# Editing an antibody Fv against a tyrosine--tRNA ligase domain

The target is the S4 RNA-binding domain of tyrosine--tRNA ligase from Bartonella quintana.

Target sequence: AGLLALLVQAGLAKSNSEARRHIQGGGIRVNDQIIEDETCLILEEDINAQGIIKLSFGKKKHVLIKPL

Starting Fv, numbered sequentially along each chain: VH: QVQLQQWGAGLLKPSETLSLTCAVYGGSVTEDDWSWIRQPPGKGLEWIGEIDESGSTKYNPSLKSRVTMSVDTSKNQFSLKVSSVTAADTAVYFCARTKDDDEVEEVWGKGTTVTVSS VL: QSVLTQPPSASGTPGQRVSISCSGSSSKDGFGLVWWYQQLPGTAPKLLIFHNDKRPSGVPDRFSGSKSGTSASLAISGLRSEDEADYYCAAEEKKTMNDVFGTGTKVTVL

Structure prediction before any mutation:
Amino acid sequence: AGLLALLVQAGLAKSNSEARRHIQGGGIRVNDQIIEDETCLILEEDINAQGIIKLSFGKKKHVLIKPL
Amino acid sequence: QVQLQQWGAGLLKPSETLSLTCAVYGGSVTEDDWSWIRQPPGKGLEWIGEIDESGSTKYNPSLKSRVTMSVDTSKNQFSLKVSSVTAADTAVYFCARTKDDDEVEEVWGKGTTVTVSS
Amino acid sequence: QSVLTQPPSASGTPGQRVSISCSGSSSKDGFGLVWWYQQLPGTAPKLLIFHNDKRPSGVPDRFSGSKSGTSASLAISGLRSEDEADYYCAAEEKKTMNDVFGTGTKVTVL
Repeated sequence: AGLLALLVQAGLAKSNSEARRHIQGGGIRVNDQIIEDETCLILEEDINAQGIIKLSFGKKKHVLIKPL
Repeated sequence: QVQLQQWGAGLLKPSETLSLTCAVYGGSVTEDDWSWIRQPPGKGLEWIGEIDESGSTKYNPSLKSRVTMSVDTSKNQFSLKVSSVTAADTAVYFCARTKDDDEVEEVWGKGTTVTVSS
Repeated sequence: QSVLTQPPSASGTPGQRVSISCSGSSSKDGFGLVWWYQQLPGTAPKLLIFHNDKRPSGVPDRFSGSKSGTSASLAISGLRSEDEADYYCAAEEKKTMNDVFGTGTKVTVL
């Protein structure tokens, strides 16, 4: 899935435009790694050892995604 | 408004353990992430570490082997210990809460001067 | 460990604009969101800017921040004598969530 869409669905951004600004500003992490590419796709390999993907904005806002 | 009050022993001998405490007023220690930062005389700021409300910590890699941070929820305090101090640990030590959203304000303690004798 | 490099000093006369850069030691690595602090002698740092360009309540709008690529900047417009202080950027490292402070800039008002 696309990173922009996931950020909006997770509530870490209100829109794709805001999600893009968050990424470009360095505010977005996937599994604690900063992602600077707004075209990033979230793949099966991004699932961590606990079976989840962690999305973050800033230091404190985190959402855990559990793939089916 | 949250305020931070910090204290601890200011004069140490080499090899002793530095122990500092920061009390949180007007808020709860369990509701935020808390940081320690130090500043050697005439030099810049150095981040020491951060502890979150769950007790999870992040430490500066150059200090990680000697640093422990903890939270005491019953006293509404968080603490820093630095073991095996040397003269290089001489600094003003600050506790702080970093602003990361529009609602929470940044707050810093006034600093505690720590001197390690040579 | 990453280093955030700032010029050691900057100066201006009252009313001028002064800019302070903040860049990572590895030109290929980015940093996360940027904070800027002002530190008067003998005092704790005061937050001027968070999340690259946002001002906390009570900070005058003559302080502004920006970030472009791997570099951030603090600008002080309408320089005043009370702006004479040390200024630090801070950010999270790209690969970790560890914080790093910049090397610091002493601003002198001439």

All structures and binding outcomes here are computed predictions, and none comes from an assay.

## Round 1: light-chain N52Y

Q: Light-chain Asn52, in CDR-L2, hydrogen-bonds to the backbone of target Gly25. Is N52Y worth making?

A: Probably not; binding is predicted to fall sharply. The variant has no reliable modelled placement, but a bulky ring plausibly cannot replace a small amide so near the target's backbone.

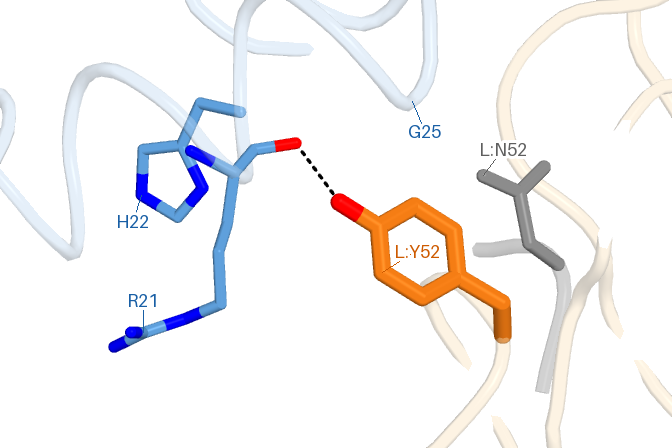
Light-chain N52Y, with the old side chain gray, the new one orange, and target Arg21, His22 and Gly25 blue. Throughout, dashed lines are the polar contacts of just the one model drawn; some don't hold up in repeat predictions, and the text doesn't count them.

## Round 2: light-chain G32D

Q: Light-chain Gly32, in CDR-L1, grazes target Gly25, Gly26 and Ile34. Does G32D hurt binding?

A: Yes, predicted binding suffers badly. With no trustworthy structure, the cause is a guess: the loop may need glycine's flexibility or lack room for a charged side chain.

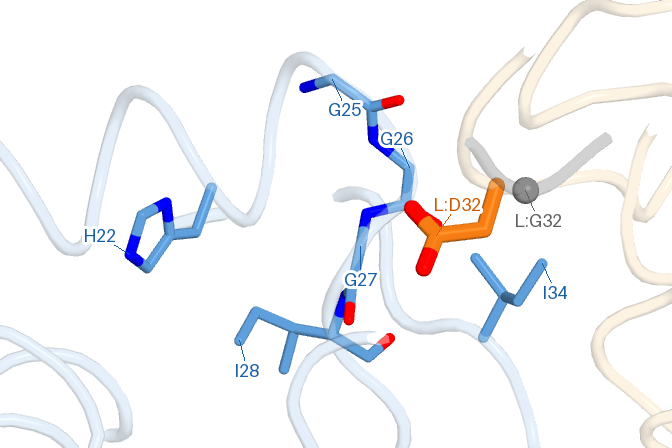
Light-chain G32D laid onto the earlier design's pose, with target Gly25, Gly26 and Ile34.

## Round 3: light-chain D99A

Q: Light-chain Asp99, in CDR-L3, forms a salt bridge with target Lys59. Would D99A tighten or loosen the grip?

A: Loosen it, by prediction. The new contacts are uncertain, but alanine cannot pair with lysine's charge, which likely explains the loss.

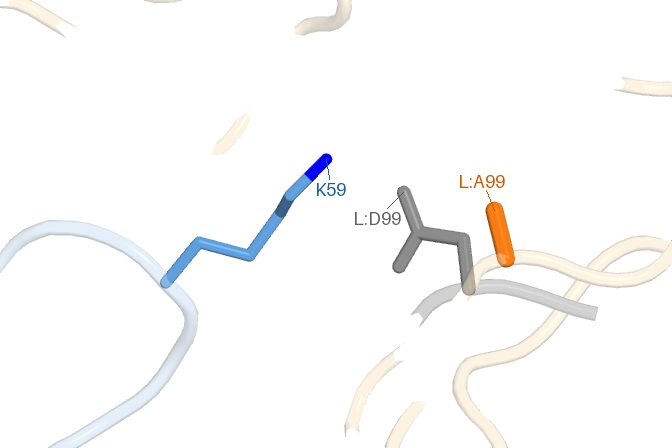
Light-chain D99A with target Lys59.

## Round 4: heavy-chain D100Q

Q: Heavy-chain Asp100, in CDR-H3, lies against target Gly58, Lys59 and Lys60 and hydrogen-bonds to the backbone of both lysines. Does D100Q bind less or more avidly than the best design so far?

A: Less avidly, as modelled. Gln100 only brushes target Lys60. Heavy-chain Asp33 and Thr98 gain contacts with target Lys59, while the light chain loses some with target Gly25, Arg29 and Lys59. The longer, neutral side chain seems to fit this loop poorly.

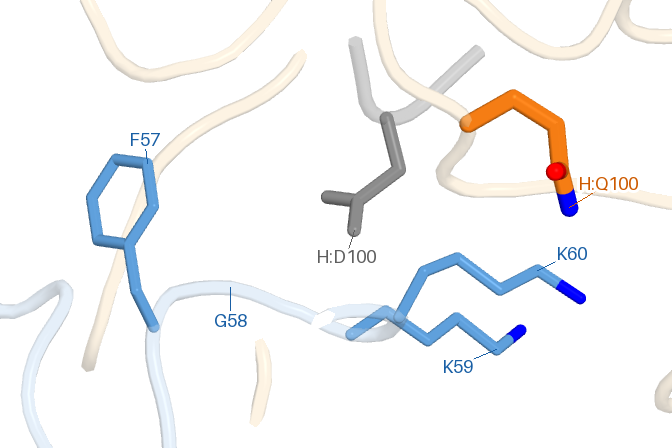
Heavy-chain D100Q with target Gly58, Lys59 and Lys60.

## Round 5: light-chain K95H

Q: Light-chain Lys95, in CDR-L3, just reaches target Gln33. Does K95H reduce affinity?

A: No, predicted affinity seems steady. Histidine makes the same faint contact, suggesting that this side chain contributes little. The edit is not kept.

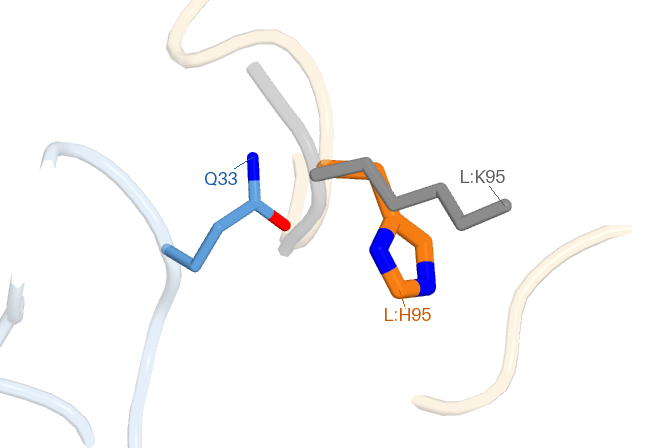
Light-chain K95H with target Gln33.

## Round 6: heavy-chain D100Y

Q: Heavy-chain Asp100 holds the backbone of target Lys59 and Lys60. Is it true that D100Y binds more poorly than the best design so far?

A: Yes, that is the prediction. Tyr100 finds no lasting contact. Heavy-chain Asp33 and Lys99 pick up target Lys59, but light-chain Trp35 leaves it, and light-chain backbone bonds to target Arg29 disappear. Aromatic bulk apparently cannot replace aspartate's hydrogen bonds.

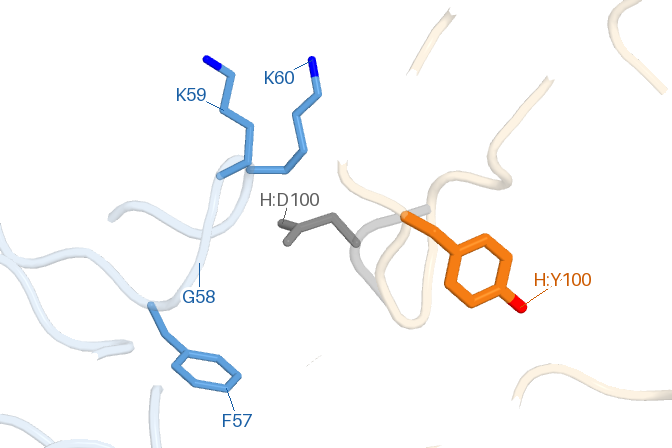
Heavy-chain D100Y with target Gly58, Lys59 and Lys60.

## Round 7: light-chain H51R

Q: Light-chain His51, in CDR-L2, rests against target Phe57. Is H51R worthwhile?

A: Probably not; binding is expected to fall. No dependable pose shows why, though arginine may lose the ring-to-ring fit while bringing positive charge toward a lysine-rich stretch of the target.

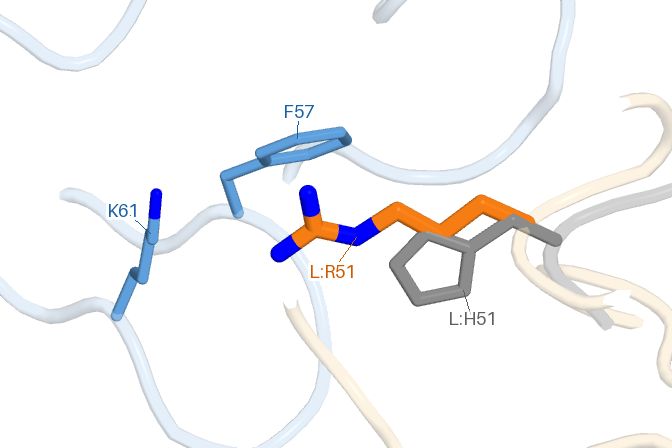
Light-chain H51R with target Phe57 and Lys61.

## Round 8: light-chain M97D

Q: Light-chain Met97, in CDR-L3, lies against target Arg29 and Asp32. Does M97D harm binding?

A: Yes, computed binding suffers. The packing is gone, and the new carboxylate sits near target Asp32, where like charges probably repel.

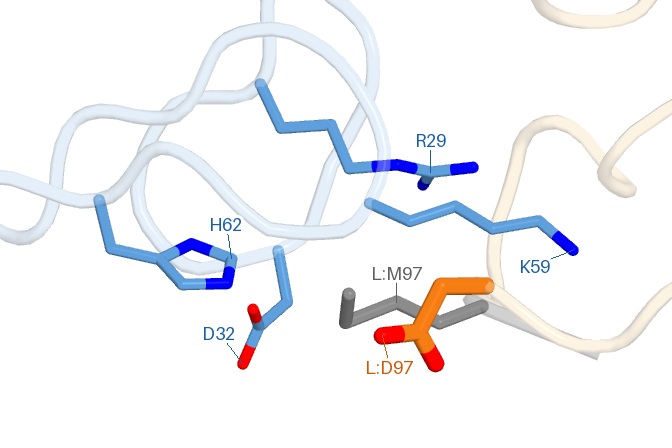
Light-chain M97D with target Arg29 and Asp32.

## Round 9: light-chain L33Q

Q: Light-chain Leu33, in CDR-L1, covers target Gly26 and Gly27 and shares a backbone hydrogen bond with the former. Would L33Q strengthen or weaken the hold?

A: Weaken it greatly, by prediction. The variant cannot be placed with confidence. Glycines leave a flat surface exposed, which may suit leucine's nonpolar shape better than a polar amide.

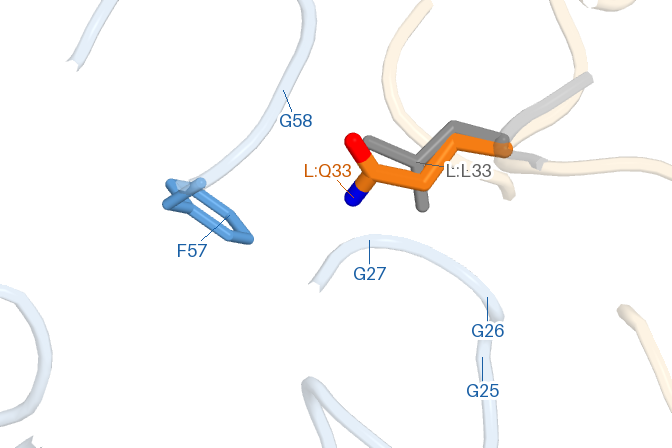
Light-chain L33Q with target Gly26, Gly27 and Phe57.

## Round 10: heavy-chain D100N

Q: Heavy-chain Asp100 bonds to the backbone of target Lys59 and Lys60. Does D100N, similar in shape but uncharged, bind less or more avidly?

A: Less avidly, as computed. Asn100 keeps no stable contact, and light-chain Glu93 and Thr96 lose their backbone bonds to target Arg29. Since size hardly changes, the negative charge itself appears to matter.

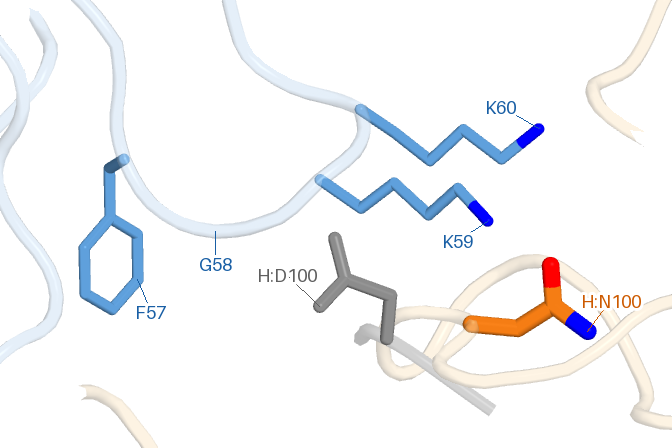
Heavy-chain D100N with target Gly58, Lys59 and Lys60.

## Round 11: light-chain K95T

Q: Light-chain Lys95 only skims target Gln33. Does K95T lower affinity?

A: No, modelled affinity is about the same. Thr95 gains a hydrogen bond to target Gln33 through its backbone, so an added bond need not bring a benefit. The starting Fv remains the best design so far.

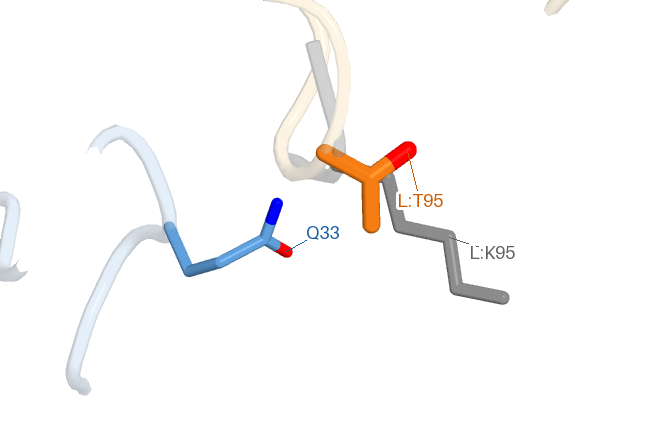
Light-chain K95T with target Gln33.

## Round 12: heavy-chain D33Y

Q: Heavy-chain Asp33, in CDR-H1, leans on target Lys60. Is it true that D33Y binds more poorly than the best design so far?

A: No, it is predicted to bind more strongly, and the edit is carried forward. Tyr33 still meets target Lys60 and can hydrogen-bond to target His62, although light-chain Thr96 loses its backbone bond to target Arg29. The ring probably offers lysine's hydrocarbon stem a broader surface.

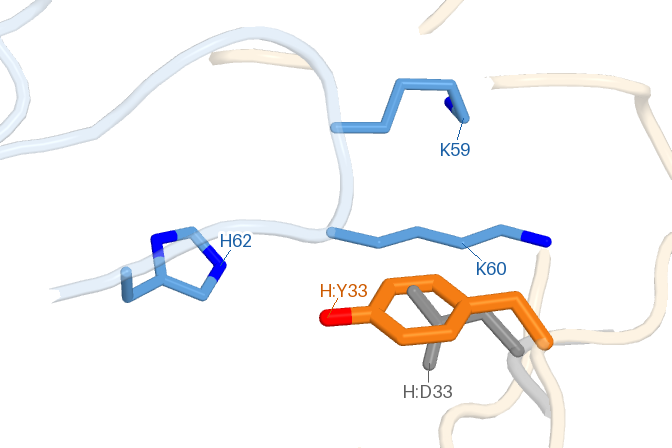
Heavy-chain D33Y with target Lys59, Lys60 and His62.

## Round 13: light-chain F31L

Q: Light-chain Phe31, in CDR-L1, has only a glancing contact with target Ile34. Is F31L worth adding?

A: Probably not; a drop in binding is predicted. Leu31 brushes target Gly25 and Gly26 instead. Such faint contacts do not explain the loss; perhaps the ring supports its own loop.

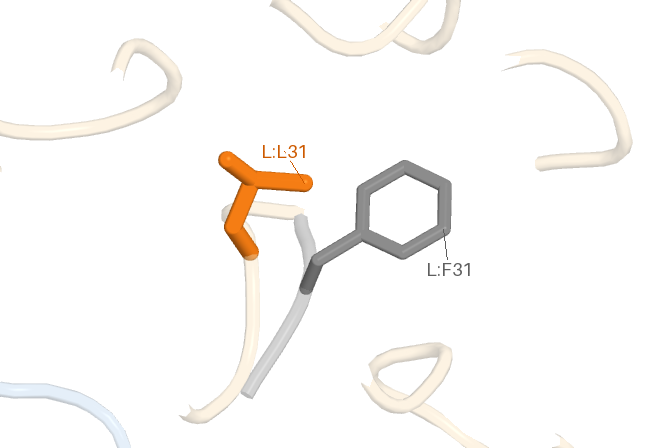
Light-chain F31L, with no target residue near enough to draw.

## Round 14: heavy-chain E50W

Q: In the best design so far, heavy-chain Glu50, in CDR-H2, forms a salt bridge with target Lys59. Does E50W hurt binding?

A: Yes, predicted binding suffers. Trp50 makes no consistent contact with the target. From this variant alone, lost charge and added bulk cannot be told apart as causes.

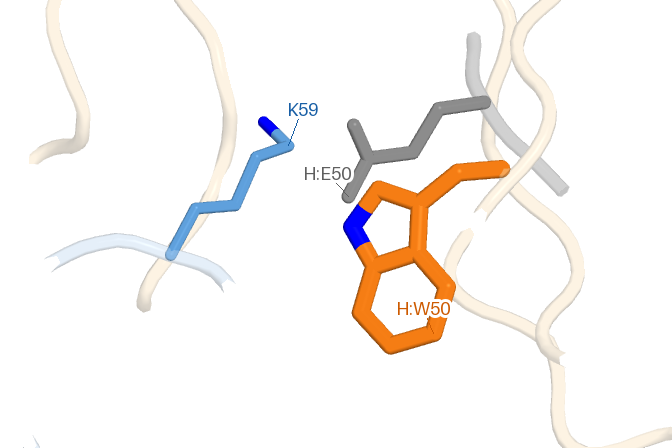
Heavy-chain E50W with target Lys59.

## Round 15: light-chain L33I

Q: Light-chain Leu33 sits over target Gly26 and Gly27. Would L33I tighten or loosen the grip?

A: Loosen it, as modelled. Ile33 keeps only target Gly27, and light-chain Glu93 loses its backbone bond to target Arg29. Together with L33Q, this suggests that leucine's shape matters as well as its nonpolar character.

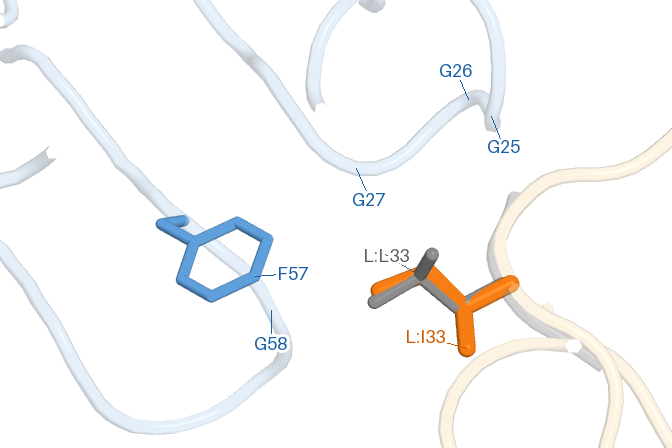
Light-chain L33I with target Gly26, Gly27 and Phe57.

## Round 16: heavy-chain E50D

Q: Heavy-chain Glu50 pairs with target Lys59. Does E50D bind less or more avidly than the best design so far?

A: About equally, by prediction, and the edit is not kept. The shorter acid loses its hold on target Lys59, and light-chain Glu92 also loses its salt bridge there. The heavy-chain Glu50 bridge thus looks dispensable, pointing to bulk as tryptophan's problem.

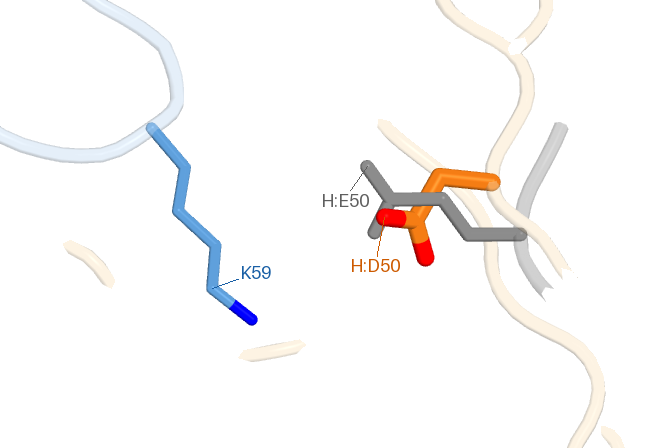
Heavy-chain E50D with target Lys59.

## Round 17: light-chain M97R

Q: Light-chain Met97 rests on target Arg29 and Asp32. Does M97R reduce affinity?

A: No, predicted affinity increases, and the edit is carried forward. Arg97 retains both contacts, forms a salt bridge with target Asp32 and hydrogen-bonds to the backbone of target Gly58. These gains apparently outweigh the nearby positive charges of target Arg29 and Lys54, and the lost contact between light-chain Trp35 and target Lys59.

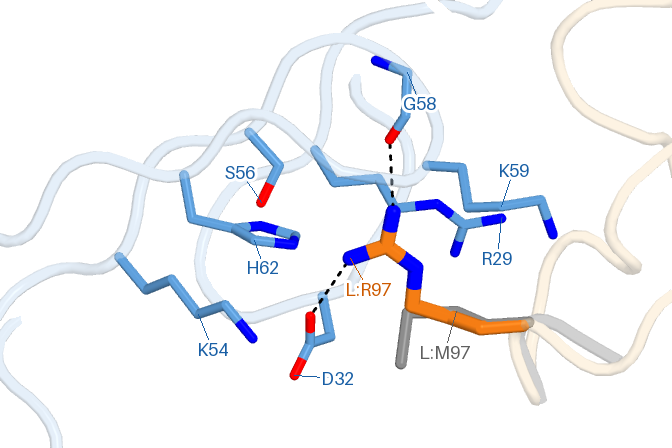
Light-chain M97R with target Arg29, Asp32, Lys54 and Gly58.

## Round 18: heavy-chain D100P

Q: Heavy-chain Asp100 still grips the target loop from Gly58 to Lys60. Is it true that D100P binds more poorly than the best design so far?

A: Yes, far more poorly, by prediction. Pro100 has no settled contact. Heavy-chain Asp101 takes up target Gly58 and Lys59, but heavy-chain Tyr33 loses its bond to target His62, and heavy-chain Thr98 loses contacts with both lysines. Proline removes the charge and probably distorts CDR-H3 too.

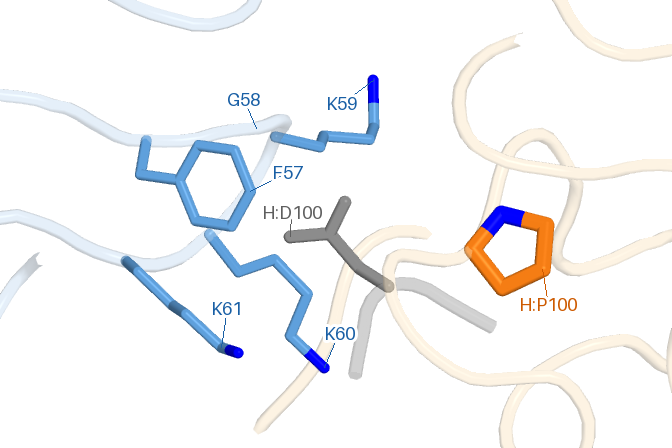
Heavy-chain D100P with target Gly58, Lys59 and Lys60.

## The design with heavy-chain D33Y and light-chain M97R

The best design overall carries heavy-chain D33Y/light-chain M97R: VH: QVQLQQWGAGLLKPSETLSLTCAVYGGSVTEDYWSWIRQPPGKGLEWIGEIDESGSTKYNPSLKSRVTMSVDTSKNQFSLKVSSVTAADTAVYFCARTKDDDEVEEVWGKGTTVTVSS VL: QSVLTQPPSASGTPGQRVSISCSGSSSKDGFGLVWWYQQLPGTAPKLLIFHNDKRPSGVPDRFSGSKSGTSASLAISGLRSEDEADYYCAAEEKKTRNDVFGTGTKVTVL

It is predicted to bind far better than the starting Fv, with moderate confidence in the modelled interface.

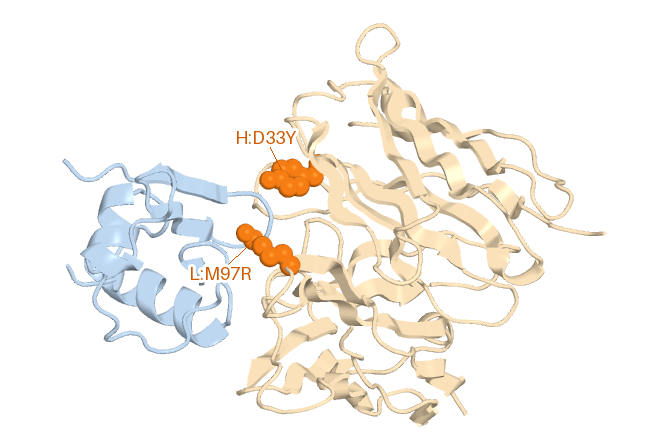
The final complex, target pale blue and binder pale orange, with heavy-chain D33Y and light-chain M97R as orange spheres.

## What this target wants from a binder

Around target Lys59 and Lys60, the predictions favor well-placed acids and an aromatic ring: heavy-chain Asp100 against the backbone, light-chain Asp99 in a salt bridge, and heavy-chain Tyr33 alongside the lysines. Facing target Asp32, they favor a long, positive side chain, light-chain Arg97, over an acid.

At the target's glycine stretch, Gly25 to Gly27, they favor a close fit from light-chain Gly32, Leu33 and Asn52. Nearby, the rings of light-chain His51, on target Phe57, and light-chain Phe31 are worth keeping.

The predictions argue against adding bulk or charge beside those glycines, putting a large ring at heavy-chain position 50, or making even conservative swaps of heavy-chain Asp100 or light-chain Leu33. Light-chain position 95 tolerates both edits tried, with no predicted gain.